# Reading a nanobody's interface with a bacterial toxin

The only tryptophan in our target, a bacterial toxin sequence, sits in a helix alongside two glutamates, a lysine, a valine and a serine. This helix, with nearby strands and loops, forms the site facing our nanobody. All structures and binding outcomes here come from computation, not measurement.

Target: MKFEYDQAKSEANVVKHGISLEEAKVLWSMPESVEIKARSIGEERLMIINRLEGKFYSCVFTRRGEAVRLISFRRSRKYEEELFYGKIRKSQIH

Starting nanobody: QVQLQESGGGLVQAGGSLRLSCAASGSTFKIYIAGWYRQAPGKQREFVAISLPSRIFYAGSVKGRFTISRDNAKNTVYLQMNSLEPEDTAVYYCNVLAEQYMYWGQGTQVTVSA

Folding the sequences together gives this model.
């Protein structure tokens, strides 16, 4: 898996959210991360969600062949946390 | 291309300590994000410790007992494990995110006897 991002957007993400897009890559290393479709027009966007020390984080990204292009990385909104729990609960029933 | 070599696992009695090492090799290679994960038989892999440029995270079950660190000159990531418990028995995996790619080690066995 290959990761890409715009360096200027990563710097802007640090200003706005205190974390860089480089750091979002960790969500792909973690077990049980949840992917959902994000709202978009044109290019499809996805969101990956997981928790670290009880706090939830979300990264918006796109897929481009083998590559993942990172767009934003921030604390999850409540709706996104709820989606995480819904997906995990359904997976555990199997 | 990056190669990861884990070492330092083994058998230890409860209450003991081990230090795991994960040496990364490759030209012009720099570690930005590193982590340790573990998998016990019959369980899913779980995160143990993650080192980001901005902060470090630990799993609740190991916080206060385990310490992740790194030596940039050696391109090596460490996990100091103190006060080991039988529940810490697992294969421990190093994970490194460097430049555009993600790398995994082959794992090292840690066995903690009562």
């Amino acid at each position: 898996m290959k990761f890409e991002y715009d360096q200027a957007k990563s710097e802007a993400n640090v200003v706005k959210h205190g974390i860089s897009l480089e750091e979002a890559k960790v969500l792909w290393s973690m077990p049980e991360s949840v992917e959902i479709k994000a709202r978009s027009i044109g290019e499809e966007r996805l969101m990956i969600i997981n928790r670290l020390e009880g706090k939830f984080y979300s990264c918006v990204f796109t897929r481009r062949g083998e590559a993942v292009r990172l767009i934003s990385f921030r604390r999850s909104r409540k709706y996104e946390e709820e989606l995480f729990y819904g997906k995990i609960r359904k997976s555990q029933i199997h | 291309q990056v190669q990861l070599q884990e070492s330092g696992g083994g058998l230890v009695q409860a209450g003991g300590s081990l230090r795991l090492s994960c040496a990364a090799s490759g030209s012009t290679f720099k570690i930005y994000i590193a982590g340790w994960y573990r998998q016990a038989p019959g369980k899913q892999r779980e995160f143990v410790a993650i080192s980001l440029p901005s902060r470090i995270f630990y799993a609740g079950s190991v916080k206060g007992r385990f310490t992740i660190s790194r030596d940039n000159a050696k391109n090596t990531v460490y996990l100091q494990m103190n006060s080991l418990e039988p529940e810490d028995t697992a294969v421990y995996y190093c994970n490194v995110l460097a430049e555009q790619y993600m790398y995994w080690g082959q794992g090292t066995q840690v066995t903690v006897s009562a």

Numbering is sequential along each chain, without an antibody scheme. Every change is to the binder, and each candidate is compared with the parent sequence, the best design so far.

## CDR2 and its neighbours along the helix

Q: Pro53 rests against target Glu23, and Met102 against target Phe3, Trp28 and Ser29. What's the likely effect of proline 53 to tryptophan with methionine 102 to phenylalanine?

A: Likely a large loss in binding. Trp53 only grazes Glu23, Phe102 trades Trp28 for target Lys25, and the backbone hydrogen bond from binder Gln100 to Phe3 disappears. Either ring might be too bulky.

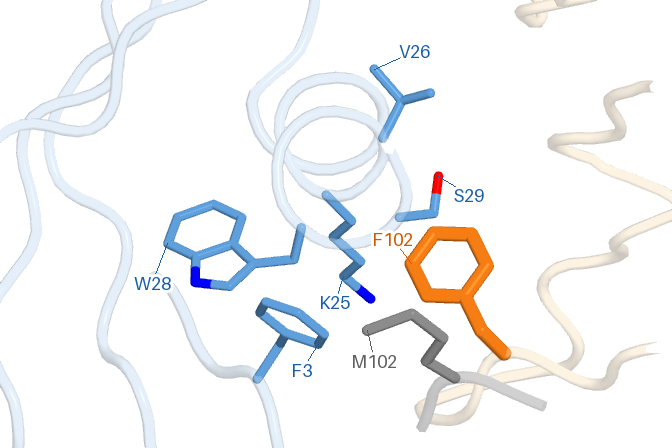
Methionine 102 to phenylalanine near target Phe3, Trp28 and Ser29, with the old side chain gray, the new one orange and the target blue. The close-ups each come from a single predicted structure, whose polar contacts are dashed; a bond that most other predictions lack is treated as absent in the text.

Q: Say we engineer proline 53 to glycine alone, removing the ring beside target Glu23. Gain, loss, or no real change?

A: No real change is predicted. Gly53 makes no lasting contact and binder Ser54 loses its hydrogen bonds to Glu23, but binder Arg55 forms a salt bridge there, perhaps compensating. The parent sequence stays.

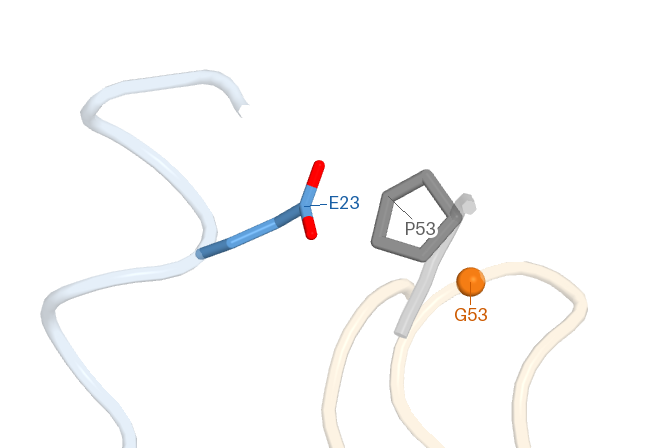
Proline 53 to glycine beside target Glu23.

Q: Ile33 touches target Glu22 and Glu23, and Ile50 touches target Val26 and Met30. Isoleucine 33 to phenylalanine with isoleucine 50 to leucine: keep, cut, or indifferent?

A: Cut; predicted binding worsens sharply. No reliable bound arrangement emerges, so contacts cannot tell us why.

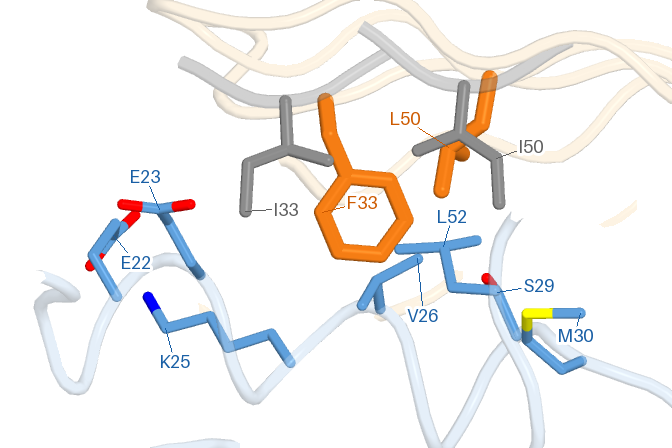
Isoleucine 33 to phenylalanine and isoleucine 50 to leucine near target Glu22, Glu23, Val26 and Met30.

Q: Leu52 lies against target Glu23 and Val26. If we introduce leucine 52 to arginine, should the binder improve?

A: No, expect a decline. Arg52 forms a salt bridge with Glu23 but leaves Val26. The charge pair apparently does not repay the lost hydrophobic fit.

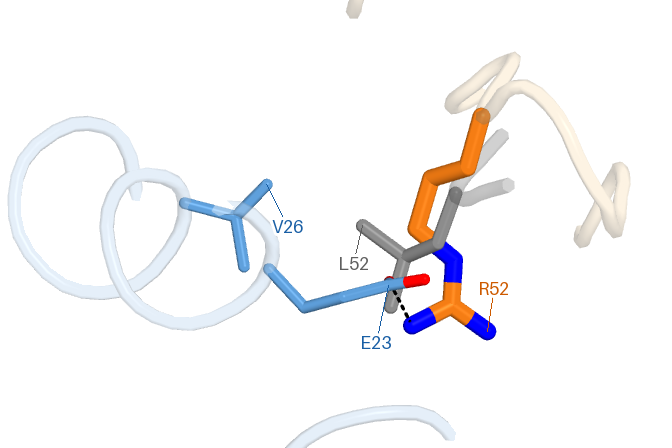
Leucine 52 to arginine beside target Glu23 and Val26.

## The flanks of the site and CDR3

Q: Phe57 touches target Leu52 and Glu53, while the backbone of Glu99 hydrogen-bonds to target Lys25. Should phenylalanine 57 to leucine with glutamate 99 to glycine go into affinity maturation?

A: Yes; the pair is predicted to boost binding and enters the parent sequence. Both positions keep their contacts, while binder Tyr37 and Phe47 reach target Met30 and binder Gln44 bonds to target Glu32. A backbone bond needs no side chain, which may be why glycine is tolerated, but neither change can be credited alone.

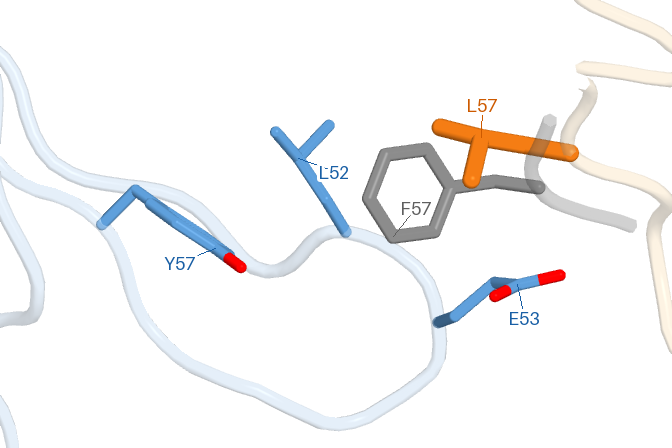
Phenylalanine 57 to leucine near target Leu52, Glu53 and Tyr57.

Q: Leu97 sits against target Phe3 and Lys25. What's the likely effect of leucine 97 to phenylalanine?

A: Likely a gain in binding, and Phe97 is carried forward. It keeps both contacts and adds target Val26 and Ser29, while binder Tyr37 gains a hydrogen bond to Ser29. The broad ring probably covers surface that leucine cannot span.

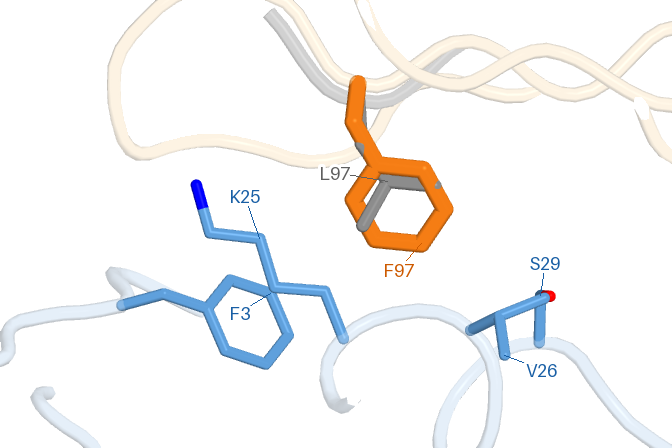
Leucine 97 to phenylalanine among target Phe3, Lys25, Val26 and Ser29.

Q: Ile33 still touches target Glu22 and Glu23, and Met102 now touches target Trp28 and Ser29. Say we engineer isoleucine 33 to aspartate with methionine 102 to phenylalanine. Gain, loss, or no real change?

A: A large predicted loss, with no dependable placement on the target. The glutamates could repel aspartate, though Phe102 has also appeared in an earlier steep decline.

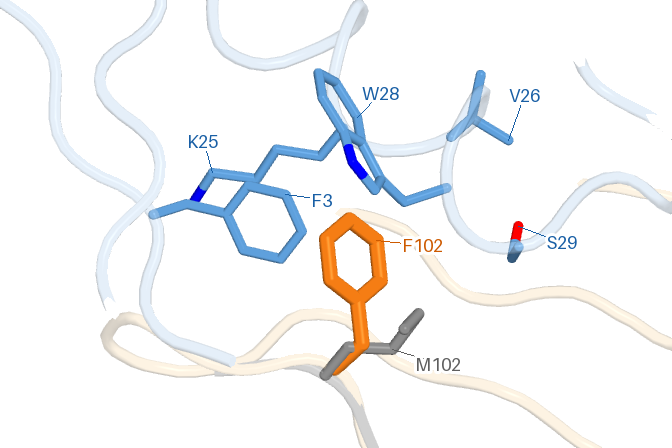
Methionine 102 to phenylalanine near target Phe3, Trp28 and Ser29, with the candidate laid onto the earlier design's pose.

## The helix face and the first strand

Q: Leu52 contacts target Val26, and Leu57 contacts target Leu52 and Glu53. Gln100 lies along target Lys2 and pairs backbones with target Phe3. What's your call on leucine 52 to tyrosine, leucine 57 to phenylalanine and glutamine 100 to aspartate?

A: Cut; modelled binding worsens. Tyr52 adds a bond to the backbone of target Glu23, and the other two keep their contacts. Binder Ile33 slips off Glu23 and Tyr37 loses its bond to target Ser29, suggesting an unsettled fit along the helix.

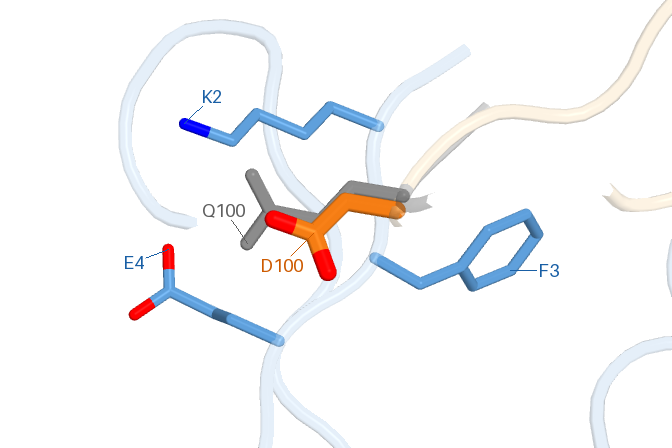
Glutamine 100 to aspartate beside target Lys2, Phe3 and Glu4.

Q: Ile50 and Leu52 both meet target Val26, while Phe97 spans target Phe3, Lys25, Val26 and Ser29. With isoleucine 50 to glutamine, leucine 52 to tyrosine and phenylalanine 97 to tryptophan, should the binder improve?

A: No, expect a steep decline. The complex cannot be modelled with confidence. A polar group and two larger rings may overwhelm the small hydrophobic patch around Val26.

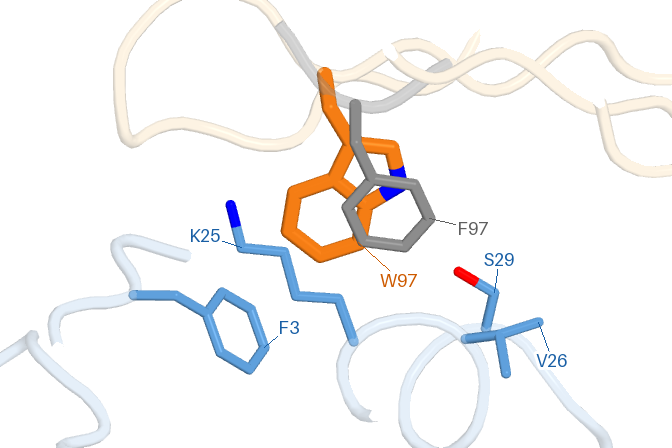
Phenylalanine 97 to tryptophan among target Phe3, Lys25, Val26 and Ser29.

Q: Ser54 hydrogen-bonds to target Glu23, Gln100 meets target Lys2 and Phe3, and Tyr101 covers target Met1 and Lys2. Should serine 54 to tryptophan, glutamine 100 to proline and tyrosine 101 to phenylalanine go into affinity maturation?

A: No; they are predicted to undermine binding. Pro100 preserves the backbone pairing, but Trp54 loses the bonds to Glu23 and Phe101 leaves Met1. Binder Leu52 also comes off target Val26. These losses seem to outweigh a new salt bridge from binder Arg55 to Glu23.

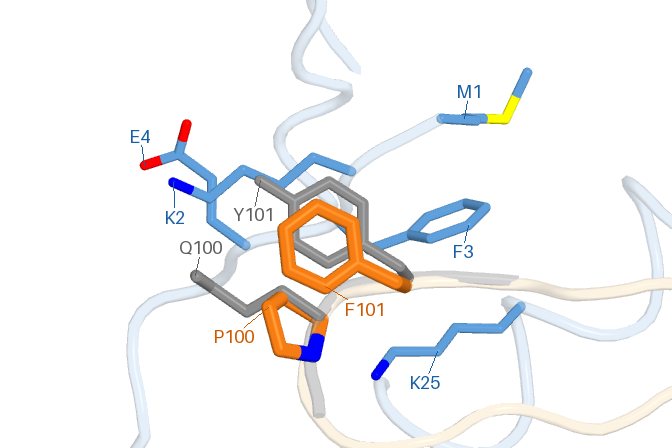
Glutamine 100 to proline and tyrosine 101 to phenylalanine along target Met1, Lys2, Phe3 and Glu4.

Q: Ile33 meets target Glu22 and Glu23, Arg55 bonds to target Tyr57, and the backbone of Tyr58 bonds to target Glu53. What's the likely effect of isoleucine 33 to alanine, arginine 55 to tyrosine and tyrosine 58 to asparagine?

A: Likely a large loss in binding. None of the replacements holds a contact, and binder Pro53 and Ser54 release Glu23. Much of CDR2 appears to disengage.

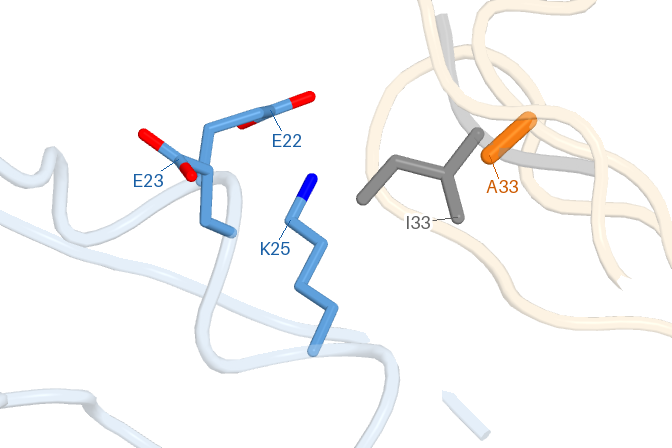
Isoleucine 33 to alanine near target Glu22, Glu23 and Lys25.

Q: Asn95 bonds to target Ser29, Phe97 bridges target Phe3 and the helix, and Gln100 meets target Lys2 and Phe3. Say we engineer asparagine 95 to serine, phenylalanine 97 to valine and glutamine 100 to isoleucine. Gain, loss, or no real change?

A: A predicted loss. Ile100 keeps its contacts, but Ser95 scarcely reaches Ser29 and Val97 retains only target Lys25. The shorter side chains probably leave the helix poorly covered.

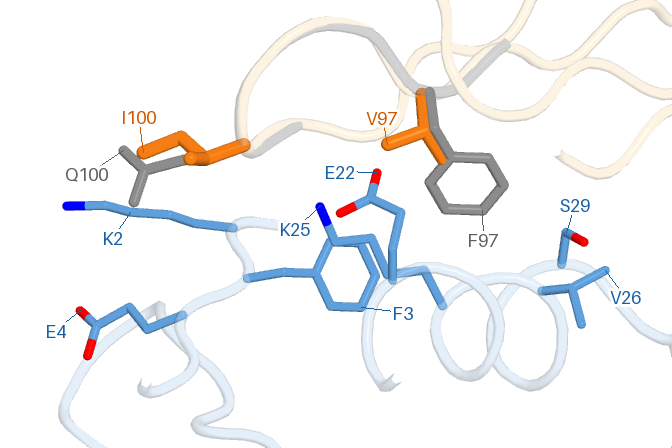
Glutamine 100 to isoleucine and phenylalanine 97 to valine near target Lys2, Phe3, Lys25 and Val26.

## Both ends of the helix

Q: Ile33 touches target Glu22 and Glu23, Leu57 touches target Leu52 and Glu53, and Met102 touches target Trp28 and Ser29. Isoleucine 33 to asparagine, leucine 57 to phenylalanine and methionine 102 to glutamine: keep, cut, or indifferent?

A: Keep; predicted binding improves, and all three enter the parent sequence. Asn33 hydrogen-bonds to the backbone of both glutamates, Gln102 bonds to the backbone of Trp28, and Phe57 also reaches target Tyr57. Neutral amides plausibly suit exposed backbone, though each change's share is unknown.

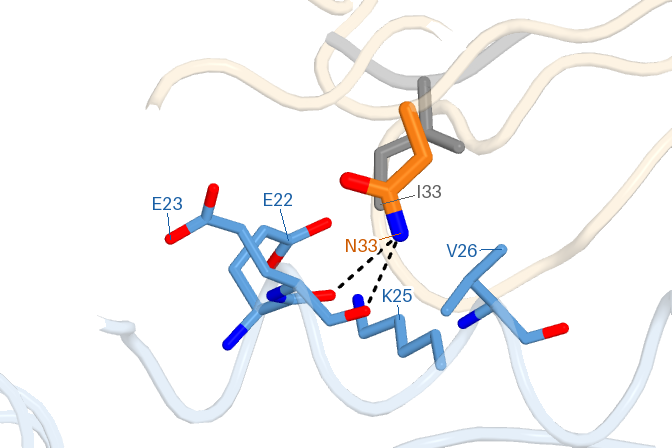
Isoleucine 33 to asparagine beside target Glu22, Glu23, Lys25 and Val26.

Q: Ser54 bonds to target Glu23, and Phe97 covers target Phe3, Lys25, Val26 and Ser29. If we introduce serine 54 to isoleucine with phenylalanine 97 to leucine, should the binder improve?

A: No, expect a steep decline. Ile54 merely brushes target Gly18 and Glu23, Leu97 holds only Lys25, and binder Asn33 lets go of Glu23. Losing both a hydroxyl and a ring probably loosens two parts of the interface.

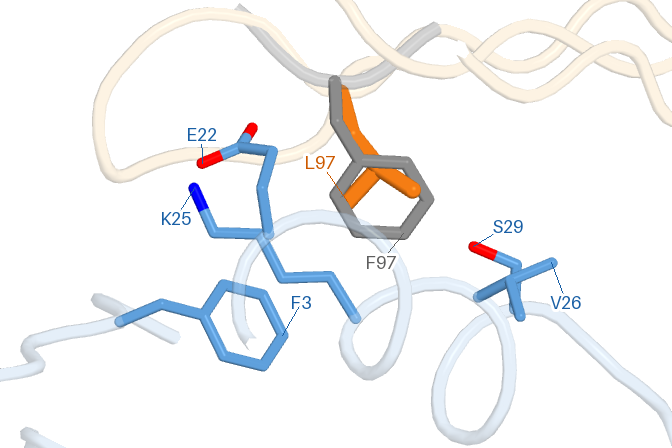
Phenylalanine 97 to leucine near target Phe3, Lys25, Val26 and Ser29.

Q: Tyr32 rests on target Glu22, and Leu52 on target Glu23 and Val26. Should tyrosine 32 to lysine with leucine 52 to phenylalanine go into affinity maturation?

A: No; modelled binding weakens. Both keep their contacts, but Lys32 forms no salt bridge and binder Asn33 loses Glu23. The larger ring may nudge its neighbours out of place.

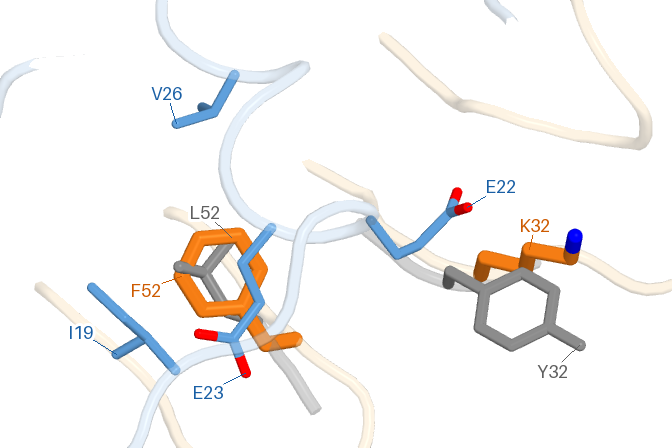
Leucine 52 to phenylalanine and tyrosine 32 to lysine near target Glu22, Glu23 and Val26.

## From the first strand across to the glutamates

Q: Leu52 meets target Glu23 and Val26, Phe97 joins target Phe3 to the helix, and Tyr101 covers target Met1 and Lys2. What's the likely effect of leucine 52 to isoleucine, phenylalanine 97 to leucine and tyrosine 101 to aspartate?

A: Likely a large loss in binding. Asp101 forms a salt bridge with Lys2, but Ile52 leaves Val26 and Leu97 keeps only target Lys25. Once again, a charge pair seems a poor trade for close packing.

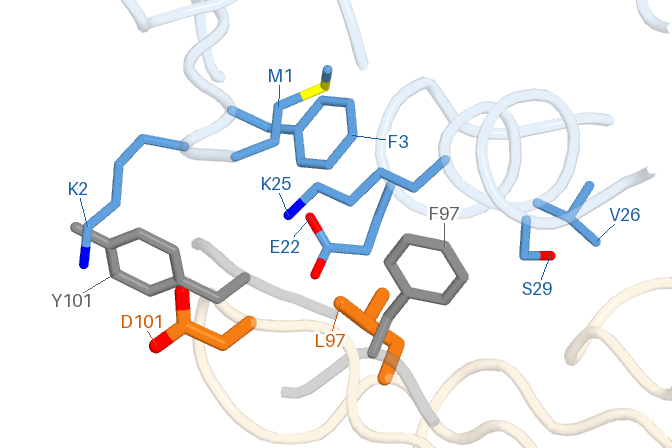
Phenylalanine 97 to leucine and tyrosine 101 to aspartate near target Met1, Lys2, Phe3 and Lys25.

Q: Leu52 touches target Glu23 and Val26, while Gln100 lies on target Lys2 and bonds to the backbone of target Phe3. Say we engineer leucine 52 to tyrosine with glutamine 100 to tryptophan. Gain, loss, or no real change?

A: A large predicted loss. No trustworthy complex emerges, so crowding by either ring is only a guess.

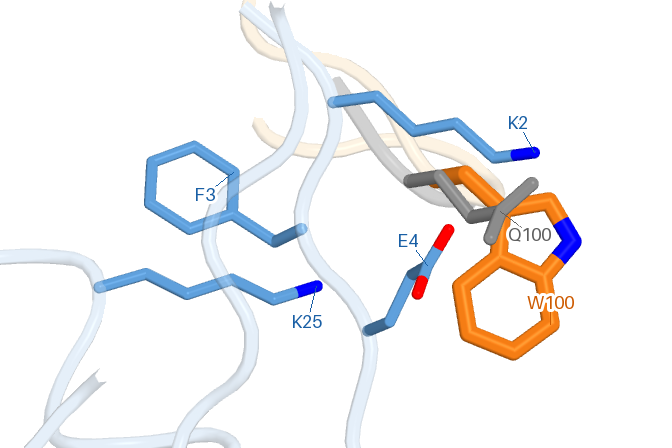
Glutamine 100 to tryptophan near target Lys2, Phe3, Glu4 and Lys25.

Q: Tyr32 contacts target Glu22, and Gln100 contacts target Lys2 and Phe3. What's your call on tyrosine 32 to serine with glutamine 100 to glutamate?

A: Indifferent; predicted binding is flat, so the parent sequence stays. Ser32 bonds to Glu22, and Glu100 keeps the backbone pairing while exchanging a side-chain bond to Phe3 for a salt bridge with Lys2. Such bonds may add little when water competes for them.

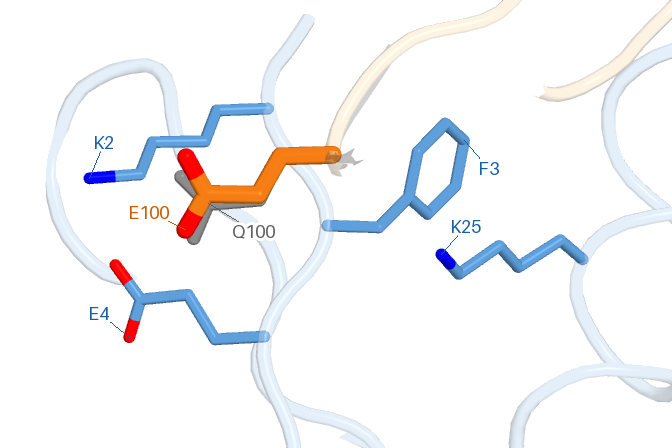
Glutamine 100 to glutamate near target Lys2, Phe3 and Glu4.

Q: The backbone of Tyr58 bonds to target Glu53, and Phe97 covers target Phe3, Lys25, Val26 and Ser29. With tyrosine 58 to phenylalanine and phenylalanine 97 to tyrosine, should the binder improve?

A: No, expect no meaningful change, and neither is adopted. Phe58 keeps the backbone bond. Tyr97 preserves the ring's contacts and adds hydrogen bonds to Lys25 and Ser29, while binder Tyr37 loses its own to Ser29. The ring probably matters more than the hydroxyl.

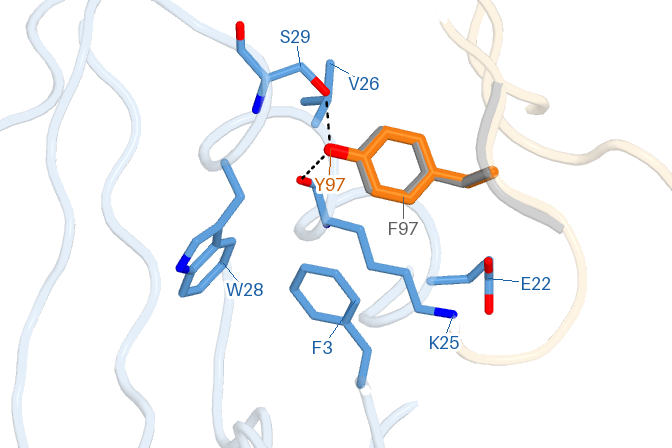
Phenylalanine 97 to tyrosine among target Phe3, Lys25, Val26, Trp28 and Ser29.

## What the target wants

The best design carries Asn33, Phe97, Gly99 and Gln102, with position 57 back at phenylalanine. Its interface is confidently modelled, and it is predicted to bind far better than the starting nanobody.

Final nanobody: QVQLQESGGGLVQAGGSLRLSCAASGSTFKIYNAGWYRQAPGKQREFVAISLPSRIFYAGSVKGRFTISRDNAKNTVYLQMNSLEPEDTAVYYCNVFAGQYQYWGQGTQVTVSA

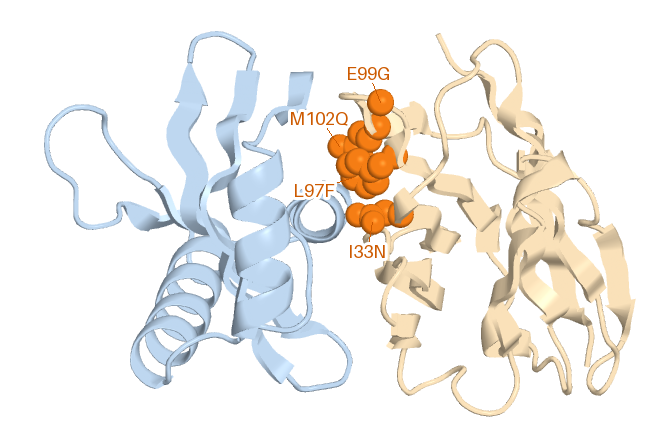
The final complex, with the target pale blue, the binder pale orange and side chains that differ from the start as orange spheres.

The predictions favor a single aromatic ring at binder position 97, spanning target Phe3, Lys25, Val26 and Ser29. This is the only gain traced to one change, and tyrosine appears to serve about as well as phenylalanine. Around target Val26, they favor keeping binder Ile50 and Leu52, since every candidate replacing either declines.

Along the helix, they favor neutral hydrogen-bonding side chains: binder Asn33 at the backbone of target Glu22 and Glu23, Ser54 at Glu23, and Gln102 at the backbone of target Trp28. The evidence here comes from combined changes. Binder positions 58, 99 and 100 bond through their backbones, and position 100 appears to accept glutamine or glutamate.

The predictions argue against trading hydrophobic contact for a salt bridge, or shrinking position 97. They also suggest, less directly, avoiding aspartate beside the target's glutamates and bulky rings at binder positions 33, 52, 53, 54, 100 and 102.